# Changes to a minibinder against a Bacteroidota response regulator

The target is a response regulator transcription factor from Bacteroidota, possibly a single domain of it.

Target sequence: MSDTPRASGLRILIVEDHDDFRHRLSALLSSYPEFSVRAVSDAQSALRAFEVGMHEVVIMDINLQPATGQGSSSFESMNGIACTRAIKQKHPEVQVLICTVHEDEERIFEALKAGASGYILKRAPLPELIEAIRQVHRGESPMTGTIARKVVSSFQAKPLQCGEKLTTQEQKVLDLLAEGLKAREIAEKLFISITTVRSHVRGIYEKLQVQNRVEMLKKTGRVR

Starting binder: MSEEEELLQERRDFLRGYRRSLEYYIRSGRATRELLEFFERIRKGVLLYIRRSLREARRRAARQ

Computed backbone of the complex, before any changes:
Amino acid sequence: MSDTPRASGLRILIVEDHDDFRHRLSALLSSYPEFSVRAVSDAQSALRAFEVGMHEVVIMDINLQPATGQGSSSFESMNGIACTRAIKQKHPEVQVLICTVHEDEERIFEALKAGASGYILKRAPLPELIEAIRQVHRGESPMTGTIARKVVSSFQAKPLQCGEKLTTQEQKVLDLLAEGLKAREIAEKLFISITTVRSHVRGIYEKLQVQNRVEMLKKTGRVR
Amino acid sequence: MSEEEELLQERRDFLRGYRRSLEYYIRSGRATRELLEFFERIRKGVLLYIRRSLREARRRAARQ
Repeated sequence: MSDTPRASGLRILIVEDHDDFRHRLSALLSSYPEFSVRAVSDAQSALRAFEVGMHEVVIMDINLQPATGQGSSSFESMNGIACTRAIKQKHPEVQVLICTVHEDEERIFEALKAGASGYILKRAPLPELIEAIRQVHRGESPMTGTIARKVVSSFQAKPLQCGEKLTTQEQKVLDLLAEGLKAREIAEKLFISITTVRSHVRGIYEKLQVQNRVEMLKKTGRVR
Repeated sequence: MSEEEELLQERRDFLRGYRRSLEYYIRSGRATRELLEFFERIRKGVLLYIRRSLREARRRAARQ
């Protein structure tokens, strides 16, 4: 039976794989008359939720298990950051608020690069989470204080490195160029043809938008 | 150093580092729209946190 959407209040989607926390958070947020809450347990369900209705704020856990239940602890298998990216690509107007136990810099920056509008720790007091929901809806970028301090620290020593990625092979070639090796020496060391080395060097220069080794070393902070 | 003075120093240090990082990507030709939006989210988040913290620090100082 189809129904006409009845938008009332702020439409929130909770994406959280732990049943107890998901149910308690959903019940709590639903107790606020200004919120209209839906909760799902995985990234695929979150994406499908946008097929049947719009959501204005998504509360996203980083650690989501794959829908099949197949466990993985590798960085590439974190579904919450990938889910954030997928949502923001299709629905740029949606605000994604990360709510997680993770406070390491790598996850913080990857979530923000994926388009997250804010980053709150699950241990934060509940009034902080409620206010963060309102803040992201207003276009602000709330962060738990611990998260904000880690972000500040990362800018104090060196420029933040978050640009285009060289391939693994390109990074190896770049490192050897920086050591002063010629193309033949690189080819011997990496067990590839000299033609392949030159192709990698060209790719590195294109990605860095430089024309010679001196410019490349300067741009990558490898000047001597 | 007072709590307020520490927060103001933290703001200055952050903005210096923020500007340095942003300039690095602009000069290298790698400042895509997505990267600029990422930088803006970071700036907004840190400055929001510091403004709230300053307000709270000033209230604590006024209460004795």

All structures and effects on binding described here are computed, and none has been tested experimentally.

## Candidate 1: F38Y

The binder with F38Y is predicted to be a stronger hit than the starting design. On the binder's second helix, Phe38 lies against target Phe109, Leu112, Lys113, Leu160 and Cys162. Tyr38 keeps the first three, while the binder's first helix loses backbone hydrogen bonds to target Phe155 and Leu160.

Tyrosine preserves the ring and adds a hydroxyl that may suit the polar edge near Lys113, though the contacts do not explain the gain. This candidate becomes the parent, the running best on which further changes are made.

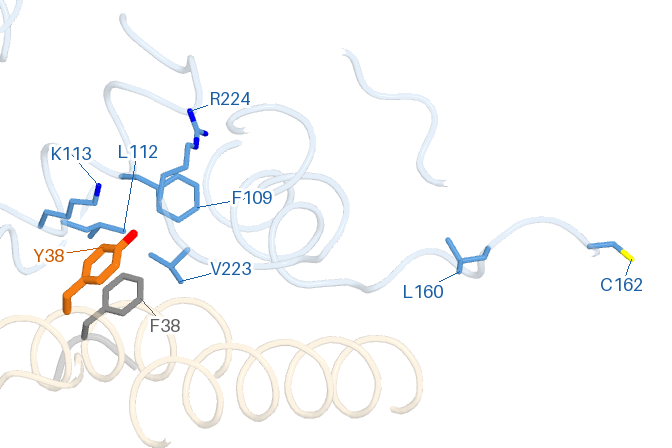
F38Y near target Phe109, Leu112 and Lys113, with the old side chain in gray, the new one in orange and target residues in blue. Throughout, dashed lines are the polar contacts of just the one model drawn; the description keeps to bonds found in a majority of the models.

## Candidate 2: R52S

Here R52S keeps predicted binding about steady. Arg52, on the binder's second helix, only grazes target Gln135, and Ser52 has no lasting contact. The long, charged side chain appears to contribute little. The parent stays.

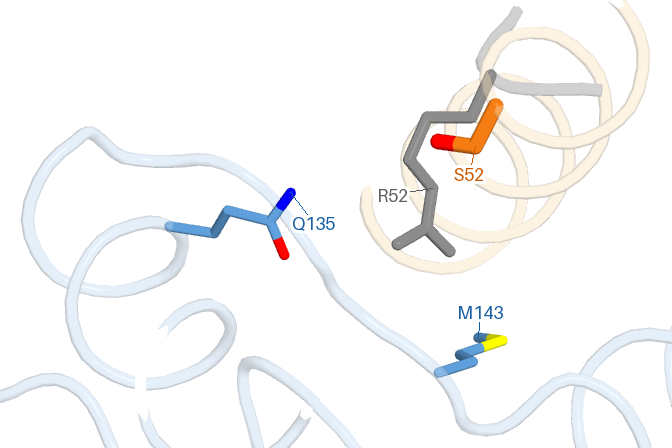
R52S with target Gln135 and Met143.

## Candidate 3: S28N and R30H

Bottom line on S28N with R30H: poorer predicted binding. Binder position 28 is on the first helix and position 30 is in the following loop. Neither holds a steady target contact in the parent or the candidate, so contacts leave the loss unexplained. An altered turn between the helices is one possibility. Neither change is kept.

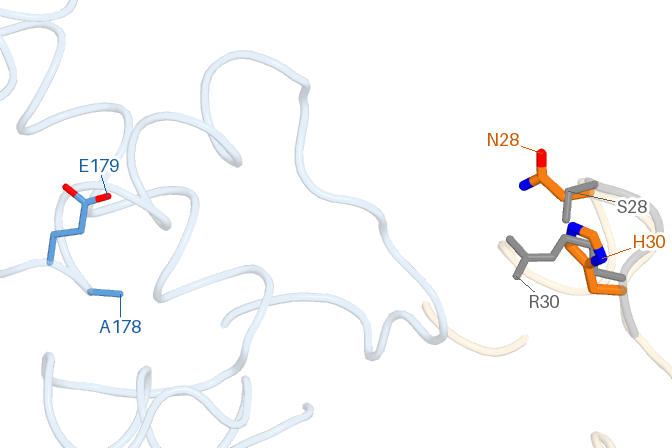
S28N and R30H with target Ala178 and Glu179.

## Candidate 4: S28N and L48N

Introduced into the binder, S28N and L48N give a predicted affinity that is severely compromised. In the parent, Ser28 makes no steady contact, while Leu48 on the second helix rests against Pro142 in a target loop. The candidate has no reliably modeled position on the target.

Polar asparagine is plausibly a poor partner for the nonpolar proline ring, but its effect cannot be separated from that of S28N. The parent stays.

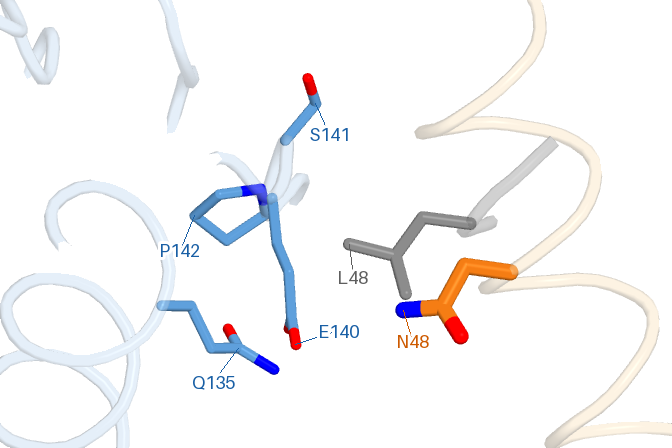
L48N with target Glu140, Ser141 and Pro142.

## Candidate 5: E10L and Y25L

The binder with E10L and Y25L is a weaker predicted hit than the parent. Both sites are on its first helix. Leu10 touches target Val152 just as Glu10 does, and neither Tyr25 nor Leu25 engages the target steadily.

Removing a negative charge near target Arg149 could matter, although this parent shows no salt bridge there. The contacts single out neither change, and both are dropped.

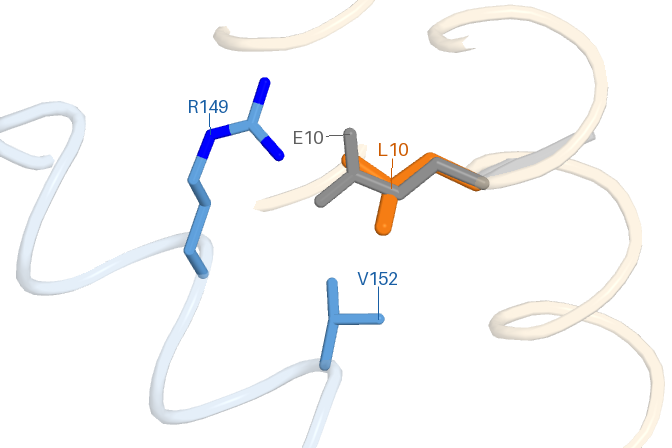
E10L with target Arg149 and Val152, the old binder superimposed on the new pose.

## Candidate 6: L48V

Here L48V sharply lowers predicted binding. Val48 loses leucine's contact with target Pro142, and neighboring binder Tyr49 stops packing against target Arg149.

Valine is nonpolar but shorter, and less favorable in a helix. Taken with the asparagine candidate, this suggests that the position needs leucine's reach and shape as well as its hydrophobicity. Leu48 stays.

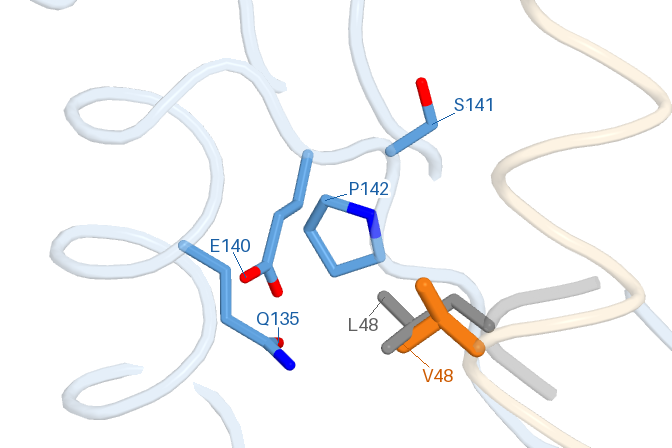
L48V with target Glu140, Ser141 and Pro142.

## Candidate 7: Y18I and S28K

Bottom line on Y18I with S28K: much poorer predicted binding. The parent's Tyr18, on the first helix, leans on target Phe155, whereas Ser28 has no steady partner. The candidate cannot be placed on the target with confidence.

Branched isoleucine may be a poor substitute for a flat ring beside Phe155, but Lys28 could also contribute. Neither change carries forward.

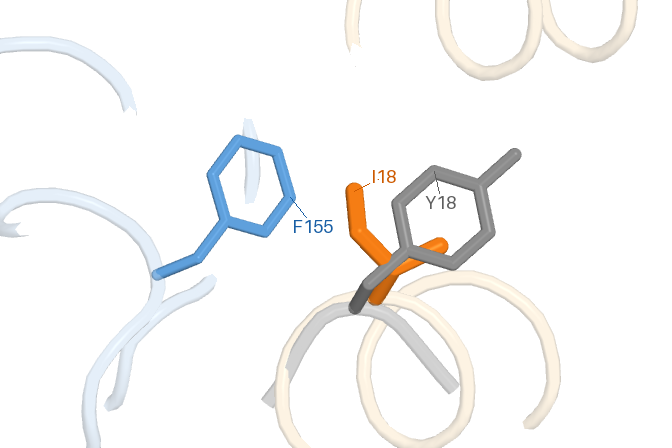
Y18I with target Phe155, the variant superimposed on the parent's pose.

## Candidate 8: I50F

Introduced into the binder, I50F improves the predicted affinity. Ile50 on the second helix has no steady target contact, but Phe50 reaches target Val152. Meanwhile, binder Glu10 trades its contact with Val152 for a salt bridge to target Arg149.

The larger ring probably covers nonpolar surface that isoleucine cannot reach, and the charge pair may add to the benefit. This candidate becomes the parent.

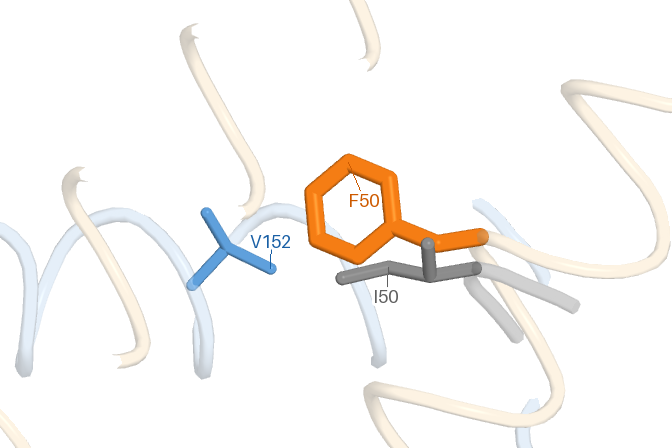
I50F with target Val152.

## Candidate 9: V46E

The binder with V46E is predicted to be a far weaker hit than the parent. Val46, on its second helix, sits against Val151 and Val152 of a target helix. With glutamate, no dependable binding arrangement emerges. The likely reason is the cost of taking a charged group out of water and pressing it against nonpolar side chains. Val46 stays.

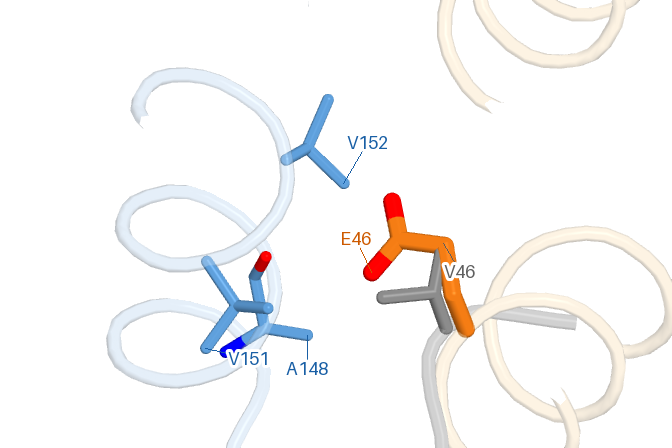
V46E with target Ala148, Val151 and Val152, the variant superimposed on the parent's pose.

## Candidate 10: Y24H

Here Y24H leaves predicted binding roughly level. Tyr24 on the binder's first helix touches target Asp175 and Arg222, while the smaller His24 has no steady partner. Binder Arg52 also loses a hydrogen bond to the backbone of target Met143. These interactions seem dispensable, and the parent is unchanged.

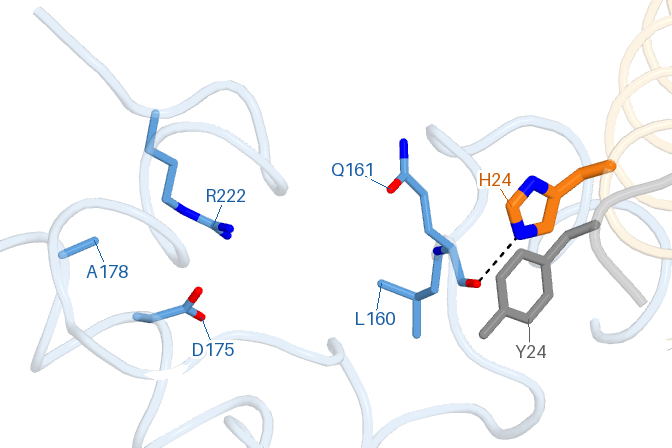
Y24H with target Asp175, Ala178 and Arg222.

## Candidate 11: Y24E

Bottom line on Y24E: predicted binding is essentially unaffected. Like histidine, Glu24 gives up the contacts with target Asp175 and Arg222, and binder Arg52 again loses its backbone bond. Tolerance of both a polar ring and an acid suggests an exposed, peripheral position. Tyr24 stays.

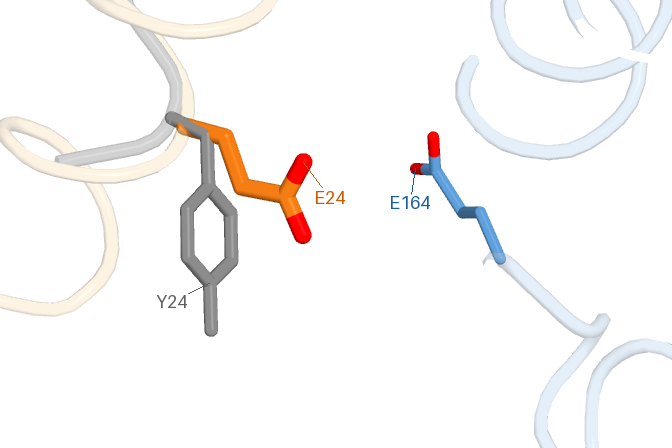
Y24E with target Glu164, the old binder superimposed on the new pose.

## Candidate 12: Y18W and L35I

Introduced into the binder together, Y18W and L35I give an improved predicted affinity. Trp18 maintains tyrosine's contact with target Phe155. On the second helix, Leu35 just brushes target Val223, and Ile35 has no steady contact. The bond from binder Arg52 to target Met143 is lost here too.

Tryptophan's broader ring may cover Phe155 more fully, consistent with the poor showing of the Ile18 candidate. Neither change is tested alone, however, so the credit cannot be divided. Both enter the new parent.

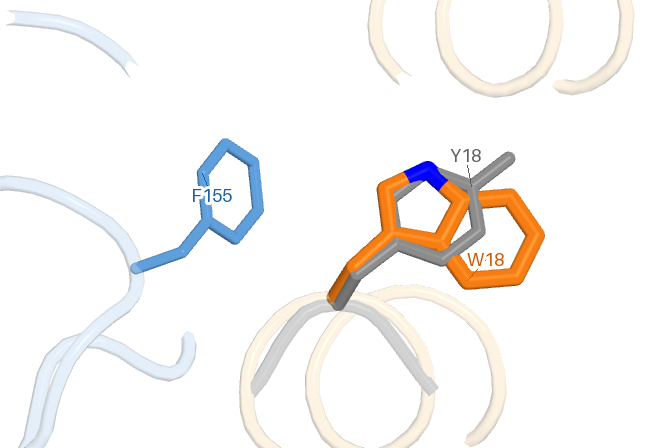
Y18W with target Phe155, the old binder superimposed on the new pose.

## Candidate 13: Y38N

The binder with Y38N is a much weaker predicted hit than the parent. Its Tyr38 had covered target Phe109, Leu112 and Lys113, and with Asn38 the placement of the whole binder becomes uncertain. A small amide probably cannot replace a ring on this largely nonpolar patch. Tyr38 stays.

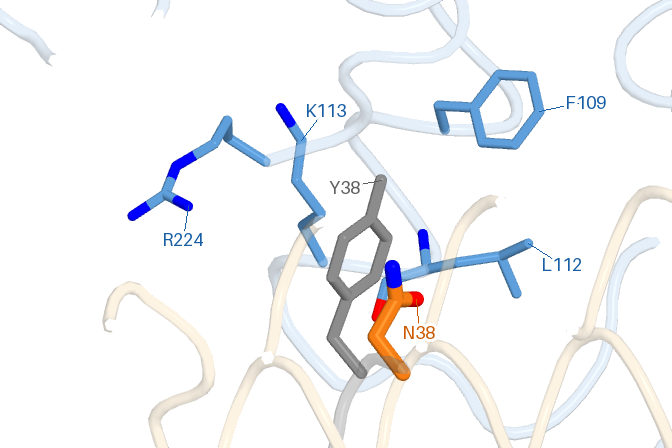
Y38N with target Phe109, Leu112 and Lys113.

## Candidate 14: E10M and Y38F

Here E10M with Y38F lowers predicted binding. Met10 loses the salt bridge to target Arg149, and its backbone instead hydrogen-bonds to target Gln156. Phe38 keeps tyrosine's partners, but the binder shifts. Its Ile42 gains contacts with target Leu112 and Val151, while its Tyr49 loses a hydrogen bond to Arg149.

Y38F reverses an earlier gain, and E10M removes a charge pair, so either or both could be responsible. The parent stays.

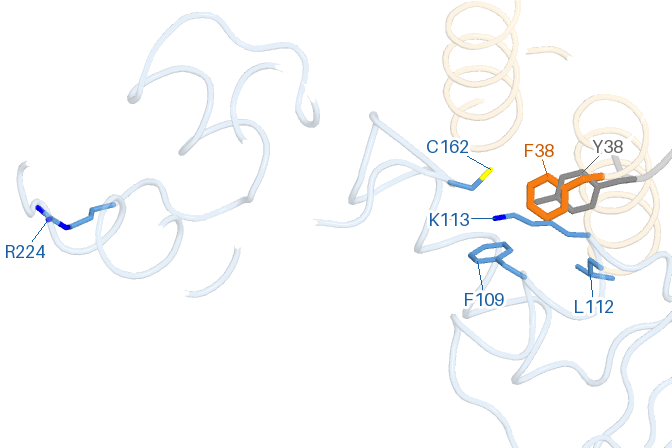
Y38F with target Phe109, Leu112 and Lys113.

## Candidate 15: Y38H

Bottom line on Y38H: far poorer predicted binding. His38 still touches target Phe109 and Lys113 but loses Leu112. The binder shifts, and its Arg52 regains the backbone bond to target Met143.

Histidine is aromatic but smaller and more polar than tyrosine or phenylalanine. Across the variants at this position, a large ring with ample nonpolar surface appears to matter. The change is dropped.

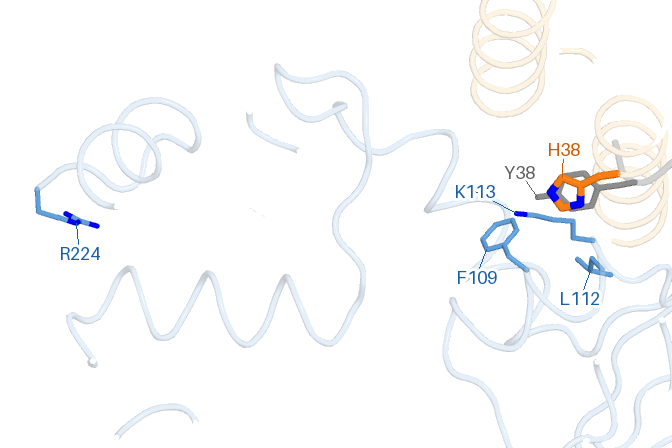
Y38H with target Phe109, Leu112 and Lys113.

## The resulting design

Candidate 12 is the best overall, carrying Y18W, L35I, F38Y and I50F. It is predicted to bind far better than the starting design, with a confidently modeled interface.

Final binder: MSEEEELLQERRDFLRGWRRSLEYYIRSGRATREILEYFERIRKGVLLYFRRSLREARRRAARQ

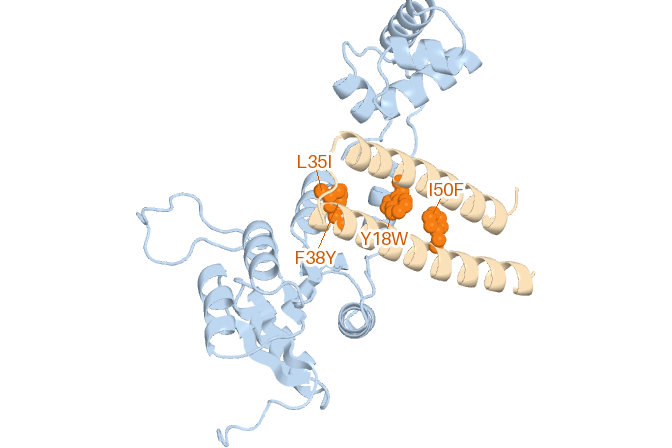
The final complex, with the target in pale blue, the binder in pale orange and side chains that differ from the start as orange spheres.

## What the predictions favor against this target

The predictions favor nonpolar coverage of two helical target patches. Against Phe109, Leu112 and Lys113, binder position 38 does best with tyrosine among the residues tried. Against Val151, Val152 and Phe155, the favored binder has a small hydrophobic Val46 and an aromatic Phe50, plus Trp18, whose support comes from paired changes. Binder Phe14, Phe39 and Ile42 complete this surface but are never varied.

Around that core, binder Glu10 and Tyr49 engage target Arg149, while binder Arg41 and Lys44 hydrogen-bond to the target backbone, though their individual value is not established. Leucine is favored at binder position 48, even though its Pro142 contact is not evident in the final model. Positions 24 and 52 tolerate the replacements tried.

The predictions argue against a negative charge at binder position 46, a shorter side chain at 48, and a smaller, more polar residue at 38.